# Mutating a minibinder against bacterial adenosine deaminase

Target, bacterial adenosine deaminase: MIDTQLPLTDLHRHLDGNIRPETILDLAQQHNIALPAYELETLRPHVQITKNEPSLVSFLQKLDWGVAVLADLDACRRVAYENVVDVANAGIDYAELRFSPYYMAMKHQLPIEGVVEAIIDGVQSALHTYDVEIRLIGILSRTFGENACQQELNGLLKHQDKITALDLAGDELGFPGHLFQPHFKPCS

Starting binder: MELLASASRGDYSVTITRDGDTVTVRLYEDGELVDEVSMEGEYMLFEYEDEDGRRHIFVRAFSDNFVAVEVIVDDDSLSVIMLDNGEITEYEQ

Structure prediction before any mutation:
Amino acid sequence: MIDTQLPLTDLHRHLDGNIRPETILDLAQQHNIALPAYELETLRPHVQITKNEPSLVSFLQKLDWGVAVLADLDACRRVAYENVVDVANAGIDYAELRFSPYYMAMKHQLPIEGVVEAIIDGVQSALHTYDVEIRLIGILSRTFGENACQQELNGLLKHQDKITALDLAGDELGFPGHLFQPHFKPCS
Amino acid sequence: MELLASASRGDYSVTITRDGDTVTVRLYEDGELVDEVSMEGEYMLFEYEDEDGRRHIFVRAFSDNFVAVEVIVDDDSLSVIMLDNGEITEYEQ
Repeated sequence: MIDTQLPLTDLHRHLDGNIRPETILDLAQQHNIALPAYELETLRPHVQITKNEPSLVSFLQKLDWGVAVLADLDACRRVAYENVVDVANAGIDYAELRFSPYYMAMKHQLPIEGVVEAIIDGVQSALHTYDVEIRLIGILSRTFGENACQQELNGLLKHQDKITALDLAGDELGFPGHLFQPHFKPCS
Repeated sequence: MELLASASRGDYSVTITRDGDTVTVRLYEDGELVDEVSMEGEYMLFEYEDEDGRRHIFVRAFSDNFVAVEVIVDDDSLSVIMLDNGEITEYEQ
């Protein structure tokens, strides 16, 4: 019999792609943000990513609704907190949470370094209560220009004691990772 | 005007061009413009190959309206998927 006491892990969890539909509704109401639906069960298929999305566009259609409600840094902090709670409630012992500071900041022009700090704060706050191991992985979005990418890099490196790794844009949002991997250069 | 990318198969051709701060994707069928979408400001554009060997050309801008276009190029066909502010329009040959 195989020992079933081995820890459960999740190595591909997207923080910015795992926003609760309930939270999307609540934040949209709080900030007066338009949604494709205003009833939870009708909203759910618009904002929850399925396993077999047929294209990057289909995948992004759903993610964009979640990011659209991140109207301030408190929203980002809440989402980070709730991601840890959801990992814990799923019985997962170890998870890597990936996020794109630029993508989360874009719609409402949030300070990119502030988003990094809010994500870290939300995760650490949840870890005071929930017994899980979390690693944060930051995504660099160099295709949005050197200045934006440099702001992402600066925010992530300022907190490198709390950010486990850096990765290229696209791979963490369901993009094929081979376009960004062998020729990685942080910001150029 | 700068040409960023293009593809043609059968009756379909697609161009992605930049003019100043505007990127425009245009779909033509037999040389006739069928649809176009423009995106403003900062954008990303890249190409990749999927598991079936098909070439994908992807472009998106992150301004006030989330806009993205994906062009999928197969041996004999071309399809285009356009996302504009939450709405998808698909073209397939």

All structures and binding effects here are predicted from computer-generated interfaces, not measured.

## 1. E42D, F46E and G86M

Suppose someone swaps in E42D, F46E and G86M. Is that an upgrade for predicted binding?

Result: Yes, an upgrade, and this variant becomes the parent for further mutations. In the binder's loops, D42 hydrogen-bonds to target Y102, whereas E42 only grazes F144 and A148. M86 keeps the backbone hydrogen bond to target Q61 and adds packing against D64 and W65. On strand 5, F46E gives up target F175, L179 and F180. The new contacts may outweigh that loss.

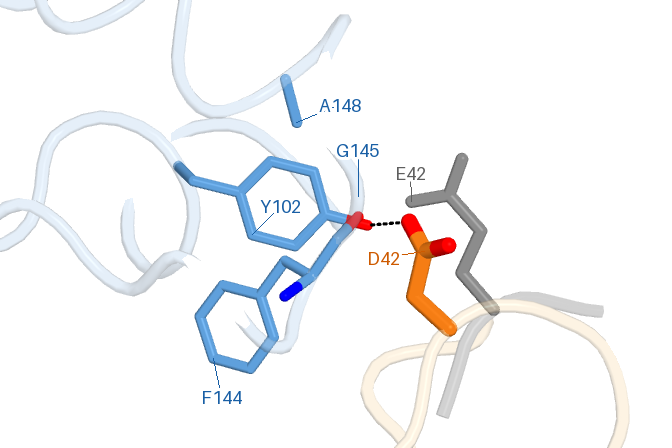
E42D is shown with the old side chain gray, the new one orange, and target Y102, F144, G145 and A148 blue. These views use one predicted model apiece and draw its polar contacts as dashes; a bond that most other predictions lack is treated as absent in the text.

## 2. R60N and E87T

Does the variant with R60N and E87T gain or lose predicted affinity?

Result: It loses heavily, and no reliable bound arrangement emerges. In the parent, R60 on strand 6 lies against target L60 and forms a salt bridge with target D64, while E87 on strand 9 only brushes target Q61. Short, neutral asparagine cannot make that salt bridge, so R60N is the likelier cause.

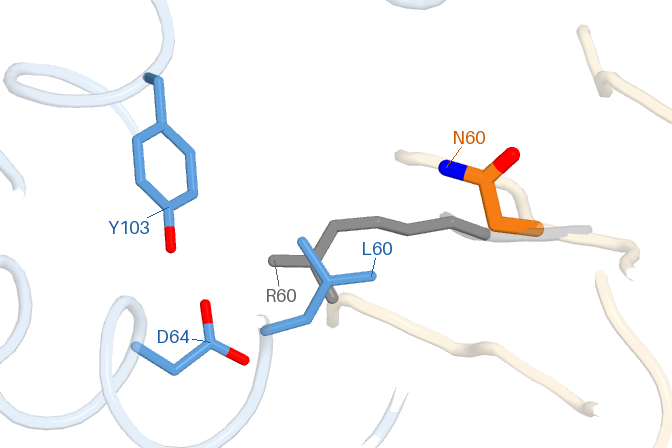
R60N is shown beside target L60, D64 and Y103.

## 3. Y12L and M44W

You need predicted binding at least as good as the parent's. Does Y12L with M44W clear that bar?

Result: Yes, it surpasses the parent and replaces it. On strand 5, M44 skims target T143 and L173, whereas W44 rests against T143. Position 12 on strand 2 has no lasting target contact either way. The broad tryptophan ring may fill space better, though its effect is not isolated.

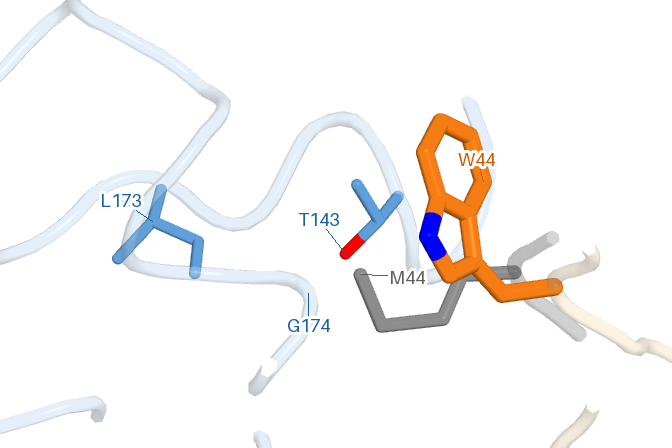
M44W is shown beside target T143, L173 and G174.

## 4. L83R

Would swapping in L83R be an upgrade for modelled binding?

Result: No, a large downgrade. L83 on binder strand 8 nestles against V57 and Q61 of a target helix, and the arginine variant has no dependable placement. A long, charged side chain probably fits poorly beside the nonpolar valine.

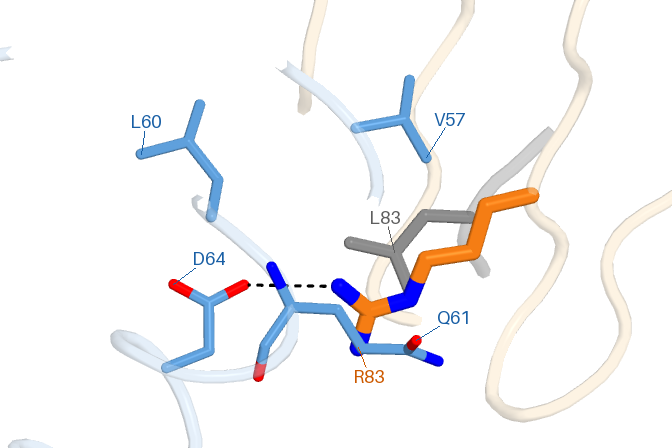
L83R is shown beside target V57, L60, Q61 and D64.

## 5. M86G

Does the M86G variant gain or lose computed affinity?

Result: It loses affinity, so M86 stays. Glycine preserves the loop's backbone hydrogen bond to target Q61 but has no side chain to lay against target D64 and W65. This single reversal suggests that methionine's packing is useful in itself.

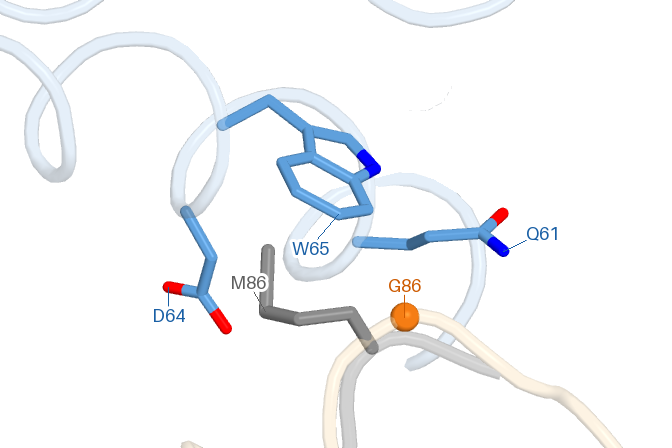
M86G is shown beside target Q61, D64 and W65.

## 6. M86G and E92T

Is the variant with M86G and E92T expected to bind at least as well as the parent?

Result: No, it falls short. Packing against target D64 and W65 disappears again, and the binder shifts position. Residue 92 on strand 9 has no stable target contact before or after, so losing methionine is the simplest explanation.

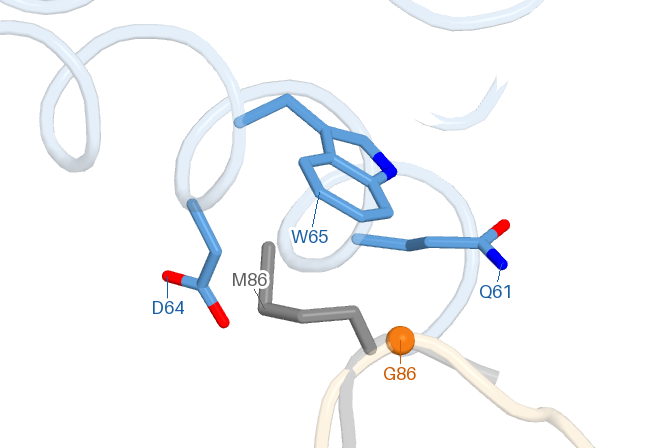
M86G is shown in this variant with target Q61, D64 and W65.

## 7. F58L and I88V

Suppose F58L and I88V go in together. Is that a predicted upgrade?

Result: No, a steep downgrade. On strand 6, F58 touches target L56 and L60, but L58 reaches only L56. On strand 9, I88V keeps target Q61 and loses V57. Both smaller side chains probably leave this hydrophobic helix face less well covered. New contacts from binder F62 to target Y102 and from binder E70 to the backbone of target V57 do not compensate.

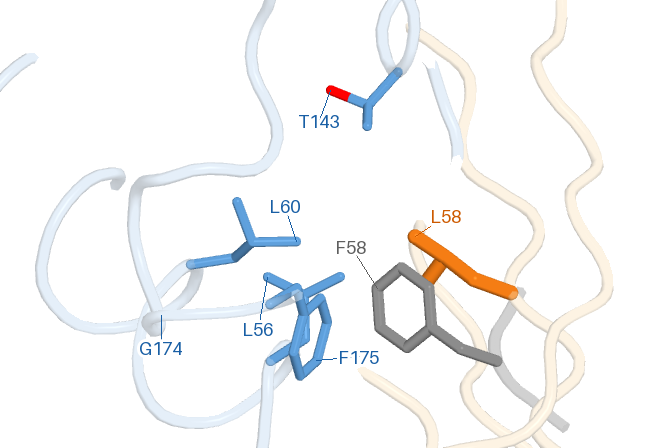
F58L is shown beside target L56, L60, T143, G174 and F175.

## 8. F62I and M86E

Does predicted affinity rise or fall with F62I and M86E?

Result: It falls sharply. At these two loop positions, F62I keeps target F144 but loses M106, while M86E keeps target Q61 and W65 but loses D64. Binder F58 also loses target L60. Isoleucine may lack the ring's reach, and glutamate may be repelled by target D64, but their shares cannot be separated.

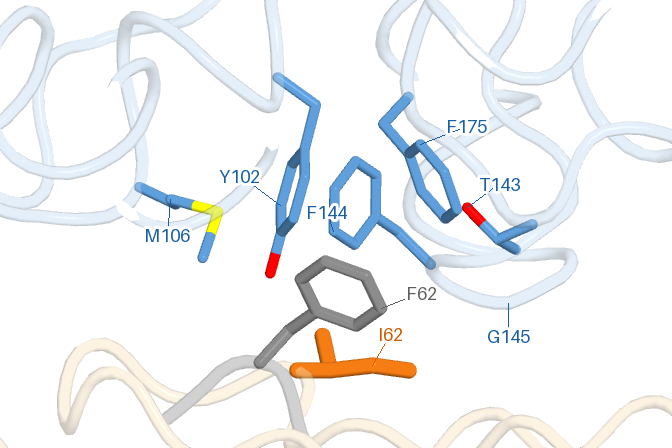
F62I is shown with target residues including Y102, M106 and F144.

## 9. R60V, A68W and I81W

The bar is the parent's predicted binding. Does the variant with R60V, A68W and I81W clear it?

Result: No, it falls far short, with no convincing bound structure. Valine cannot reproduce R60's salt bridge to target D64. In the parent, A68 on strand 7 grazes target V57 and L60, and I81 on strand 8 sits against V57. Two tryptophans may overcrowd that space, although the lost charge could be enough.

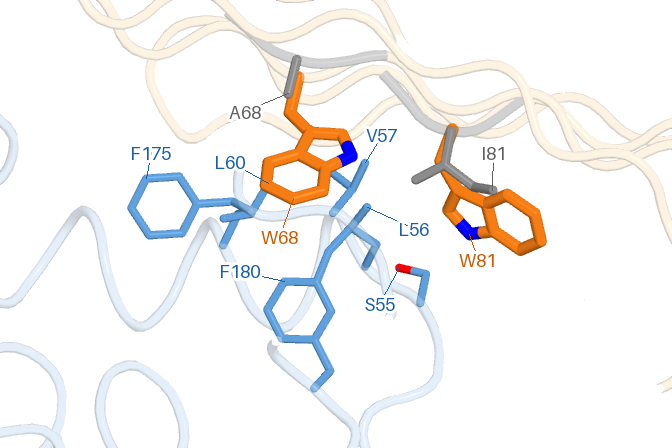
A68W and I81W are laid onto the parent's pose, near target residues including L56, V57 and L60.

## 10. F58M, L83Y and M86Q

Would introducing F58M, L83Y and M86Q upgrade computed binding?

Result: No, it is a major downgrade, and the binder cannot be placed with confidence. In the parent, F58 covers target L56 and L60, L83 meets target V57 and Q61, and M86 lies against target D64 and W65. Removing a ring, adding bulk and increasing polarity, respectively, could each disturb this fit.

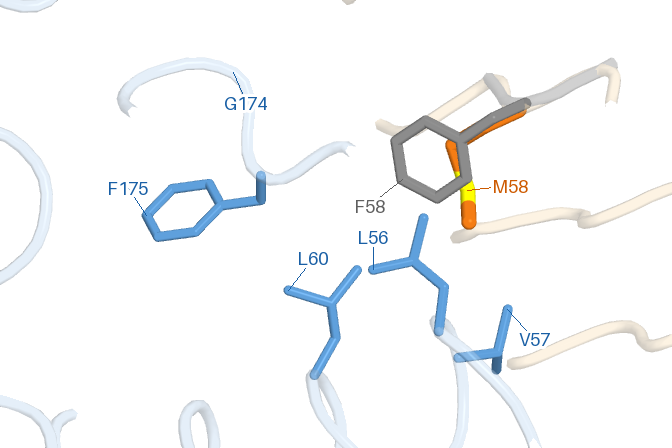
F58M is laid onto the parent's pose, near target residues including L56, V57 and L60.

## 11. D64G and F66L

Does the binder gain or lose predicted affinity with D64G and F66L?

Result: Neither; it is about unchanged, and the parent stays. D64G removes a backbone hydrogen bond from this binder loop to target K107. F66L keeps target D64 and M106 but drops V67 and K107. These lost contacts appear to contribute little.

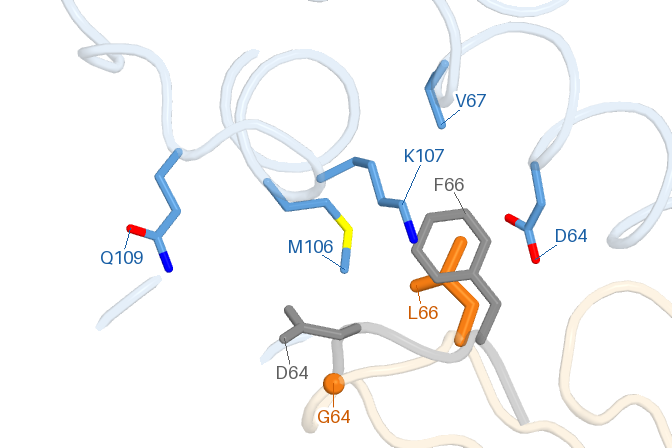
Binder F66L and D64G are shown beside target D64, V67, M106, K107 and Q109.

## 12. D42N

You need a binder predicted to at least equal the parent. Does D42N qualify?

Result: Yes, it does better and becomes the parent. Binder D42 by now only brushes target F144, whereas N42 packs against that loop residue and hydrogen-bonds to its backbone. Asparagine's amide can donate a hydrogen bond as well as accept one, which may explain the gain.

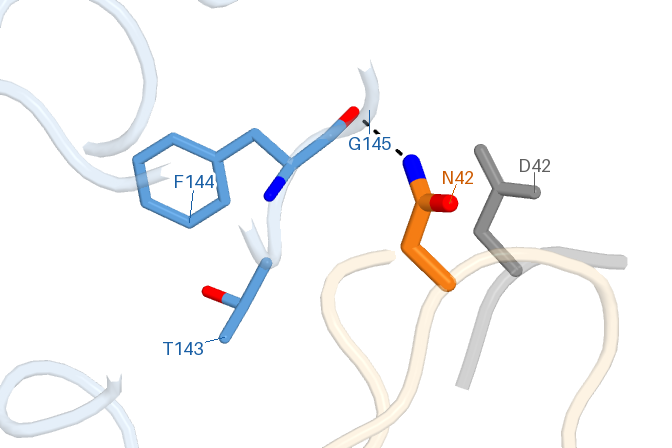
D42N is shown beside target T143, F144 and G145.

## 13. E46L, Y48F and E51R

Suppose someone makes E46L, Y48F and E51R. Is that an upgrade for modelled binding?

Result: No, a severe downgrade, leaving no trustworthy pose. In this parent, E46 and Y48 on strand 5 both lean on target F175, while loop residue E51 has no persistent target contact. The mutations remove a charge, remove a hydroxyl and reverse a charge, but the contacts do not reveal which matters.

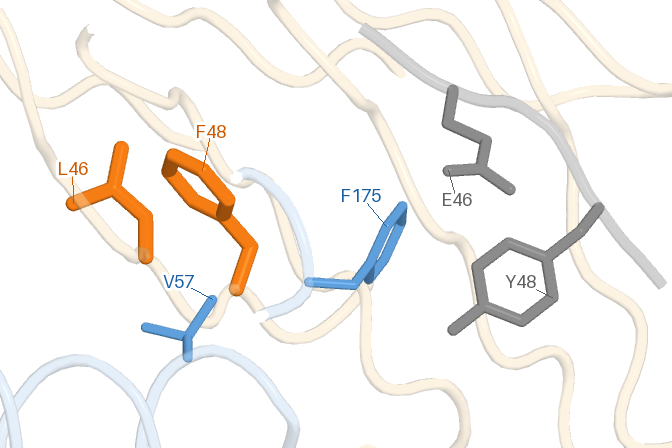
E46L and Y48F are laid onto the parent's pose, near target V57 and F175.

## 14. T24I

Is the T24I variant expected to gain or lose affinity?

Result: Neither; it is about level, and the mutation is not kept. Position 24 on strand 3 lies away from the target with either side chain. Binder Y48 picks up target L179 without evident benefit.

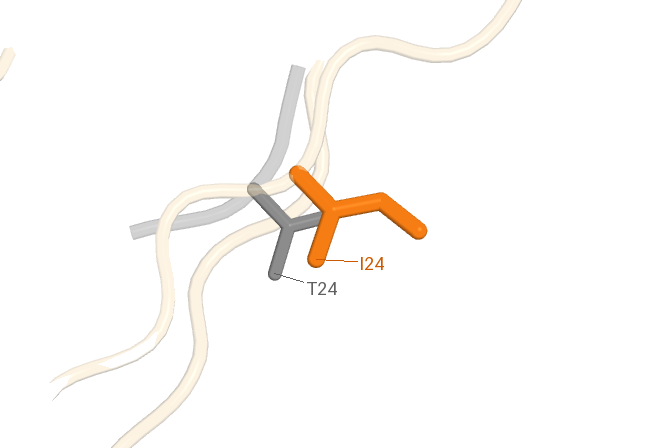
T24I is shown with no target residue close enough to draw.

## 15. S38E, N42D and D64P

Does the variant with S38E, N42D and D64P at least match the parent's predicted binding?

Result: Yes, it surpasses it and becomes the parent. Position 38 on strand 4 stays out of contact. N42D keeps packing against target F144 but loses the hydrogen bond, and D64P gives up target K107. The binder shifts: its Y48 gains target L179, its L83 gains target L60, and its E70 loses a hydrogen bond to the backbone of target L56. Proline may stiffen the loop and favor this seating, but no mutation can be credited alone.

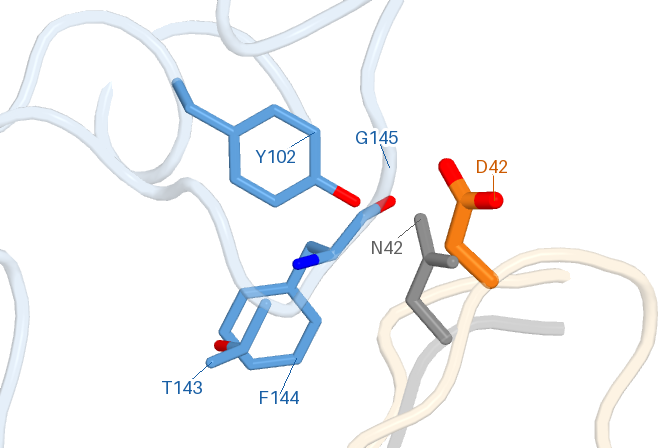
N42D is shown beside target Y102, T143, F144 and G145.

## 16. R60K, F62M and L83P

Would swapping in R60K, F62M and L83P be a predicted upgrade?

Result: No, a large downgrade, with no well-defined complex. In the parent, R60 contacts target L60, F144 and D64, F62 sits among target Y102, Y103, M106 and F144, and L83 covers target V57, L60 and Q61. Lysine keeps the charge but changes its geometry, methionine lacks the ring, and proline can disrupt a strand. Any of these could contribute.

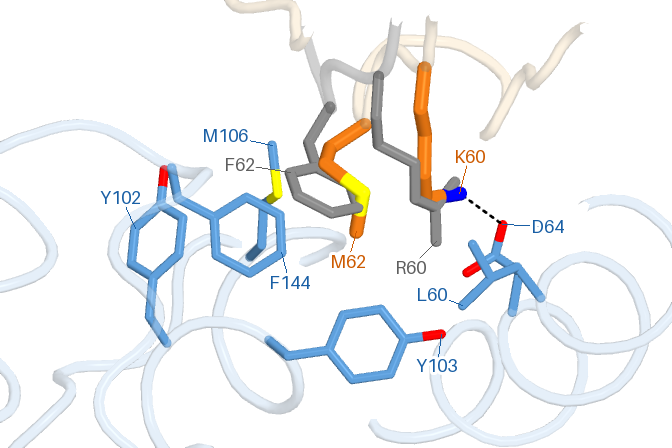
F62M and R60K are shown beside target L60, D64, Y102, Y103, M106 and F144.

## What the predictions favor

Variant 15 is the best design, with far better predicted binding than the start. It carries Y12L, S38E, E42D, M44W, F46E, D64P and G86M.

Final binder: MELLASASRGDLSVTITRDGDTVTVRLYEDGELVDEVEMEGDYWLEEYEDEDGRRHIFVRAFSPNFVAVEVIVDDDSLSVIMLDNMEITEYEQ

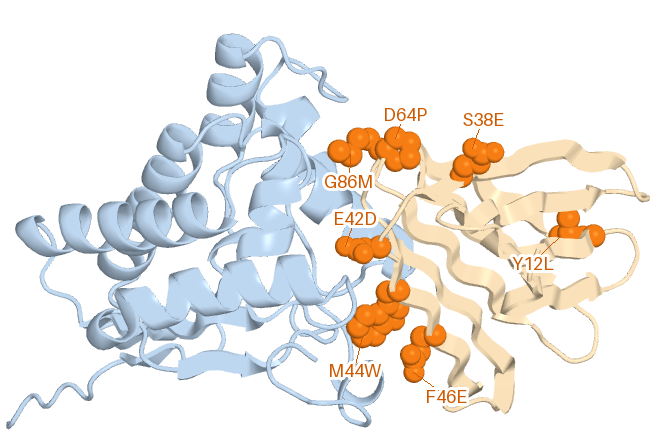
The final complex is shown with the target pale blue, the binder pale orange, and side chains that differ from the start as orange spheres.

The predictions favor hydrophobic cover for the target's helical surface from L56 to W65, supplied by binder F58, I81, L83, M86 and I88. Single mutations support L83 and M86 directly. Combined mutations suggest keeping binder R60 opposite target D64, an aromatic ring at binder 62 among target Y102, Y103, M106 and F144, and tryptophan at binder 44 beside target T143.

Binder 42 suits a small polar side chain against target F144, and asparagine beats aspartate in the only isolated comparison, although the best design has aspartate. Binder 64 and 66 tolerate some change, while E46 and Y48, against target L179, call for caution.

Above all, the predictions argue against arginine at binder 83. Less directly, they disfavor replacing binder R60 or F62, shrinking F58 and I88 together, and placing bulky rings at 68 and 81.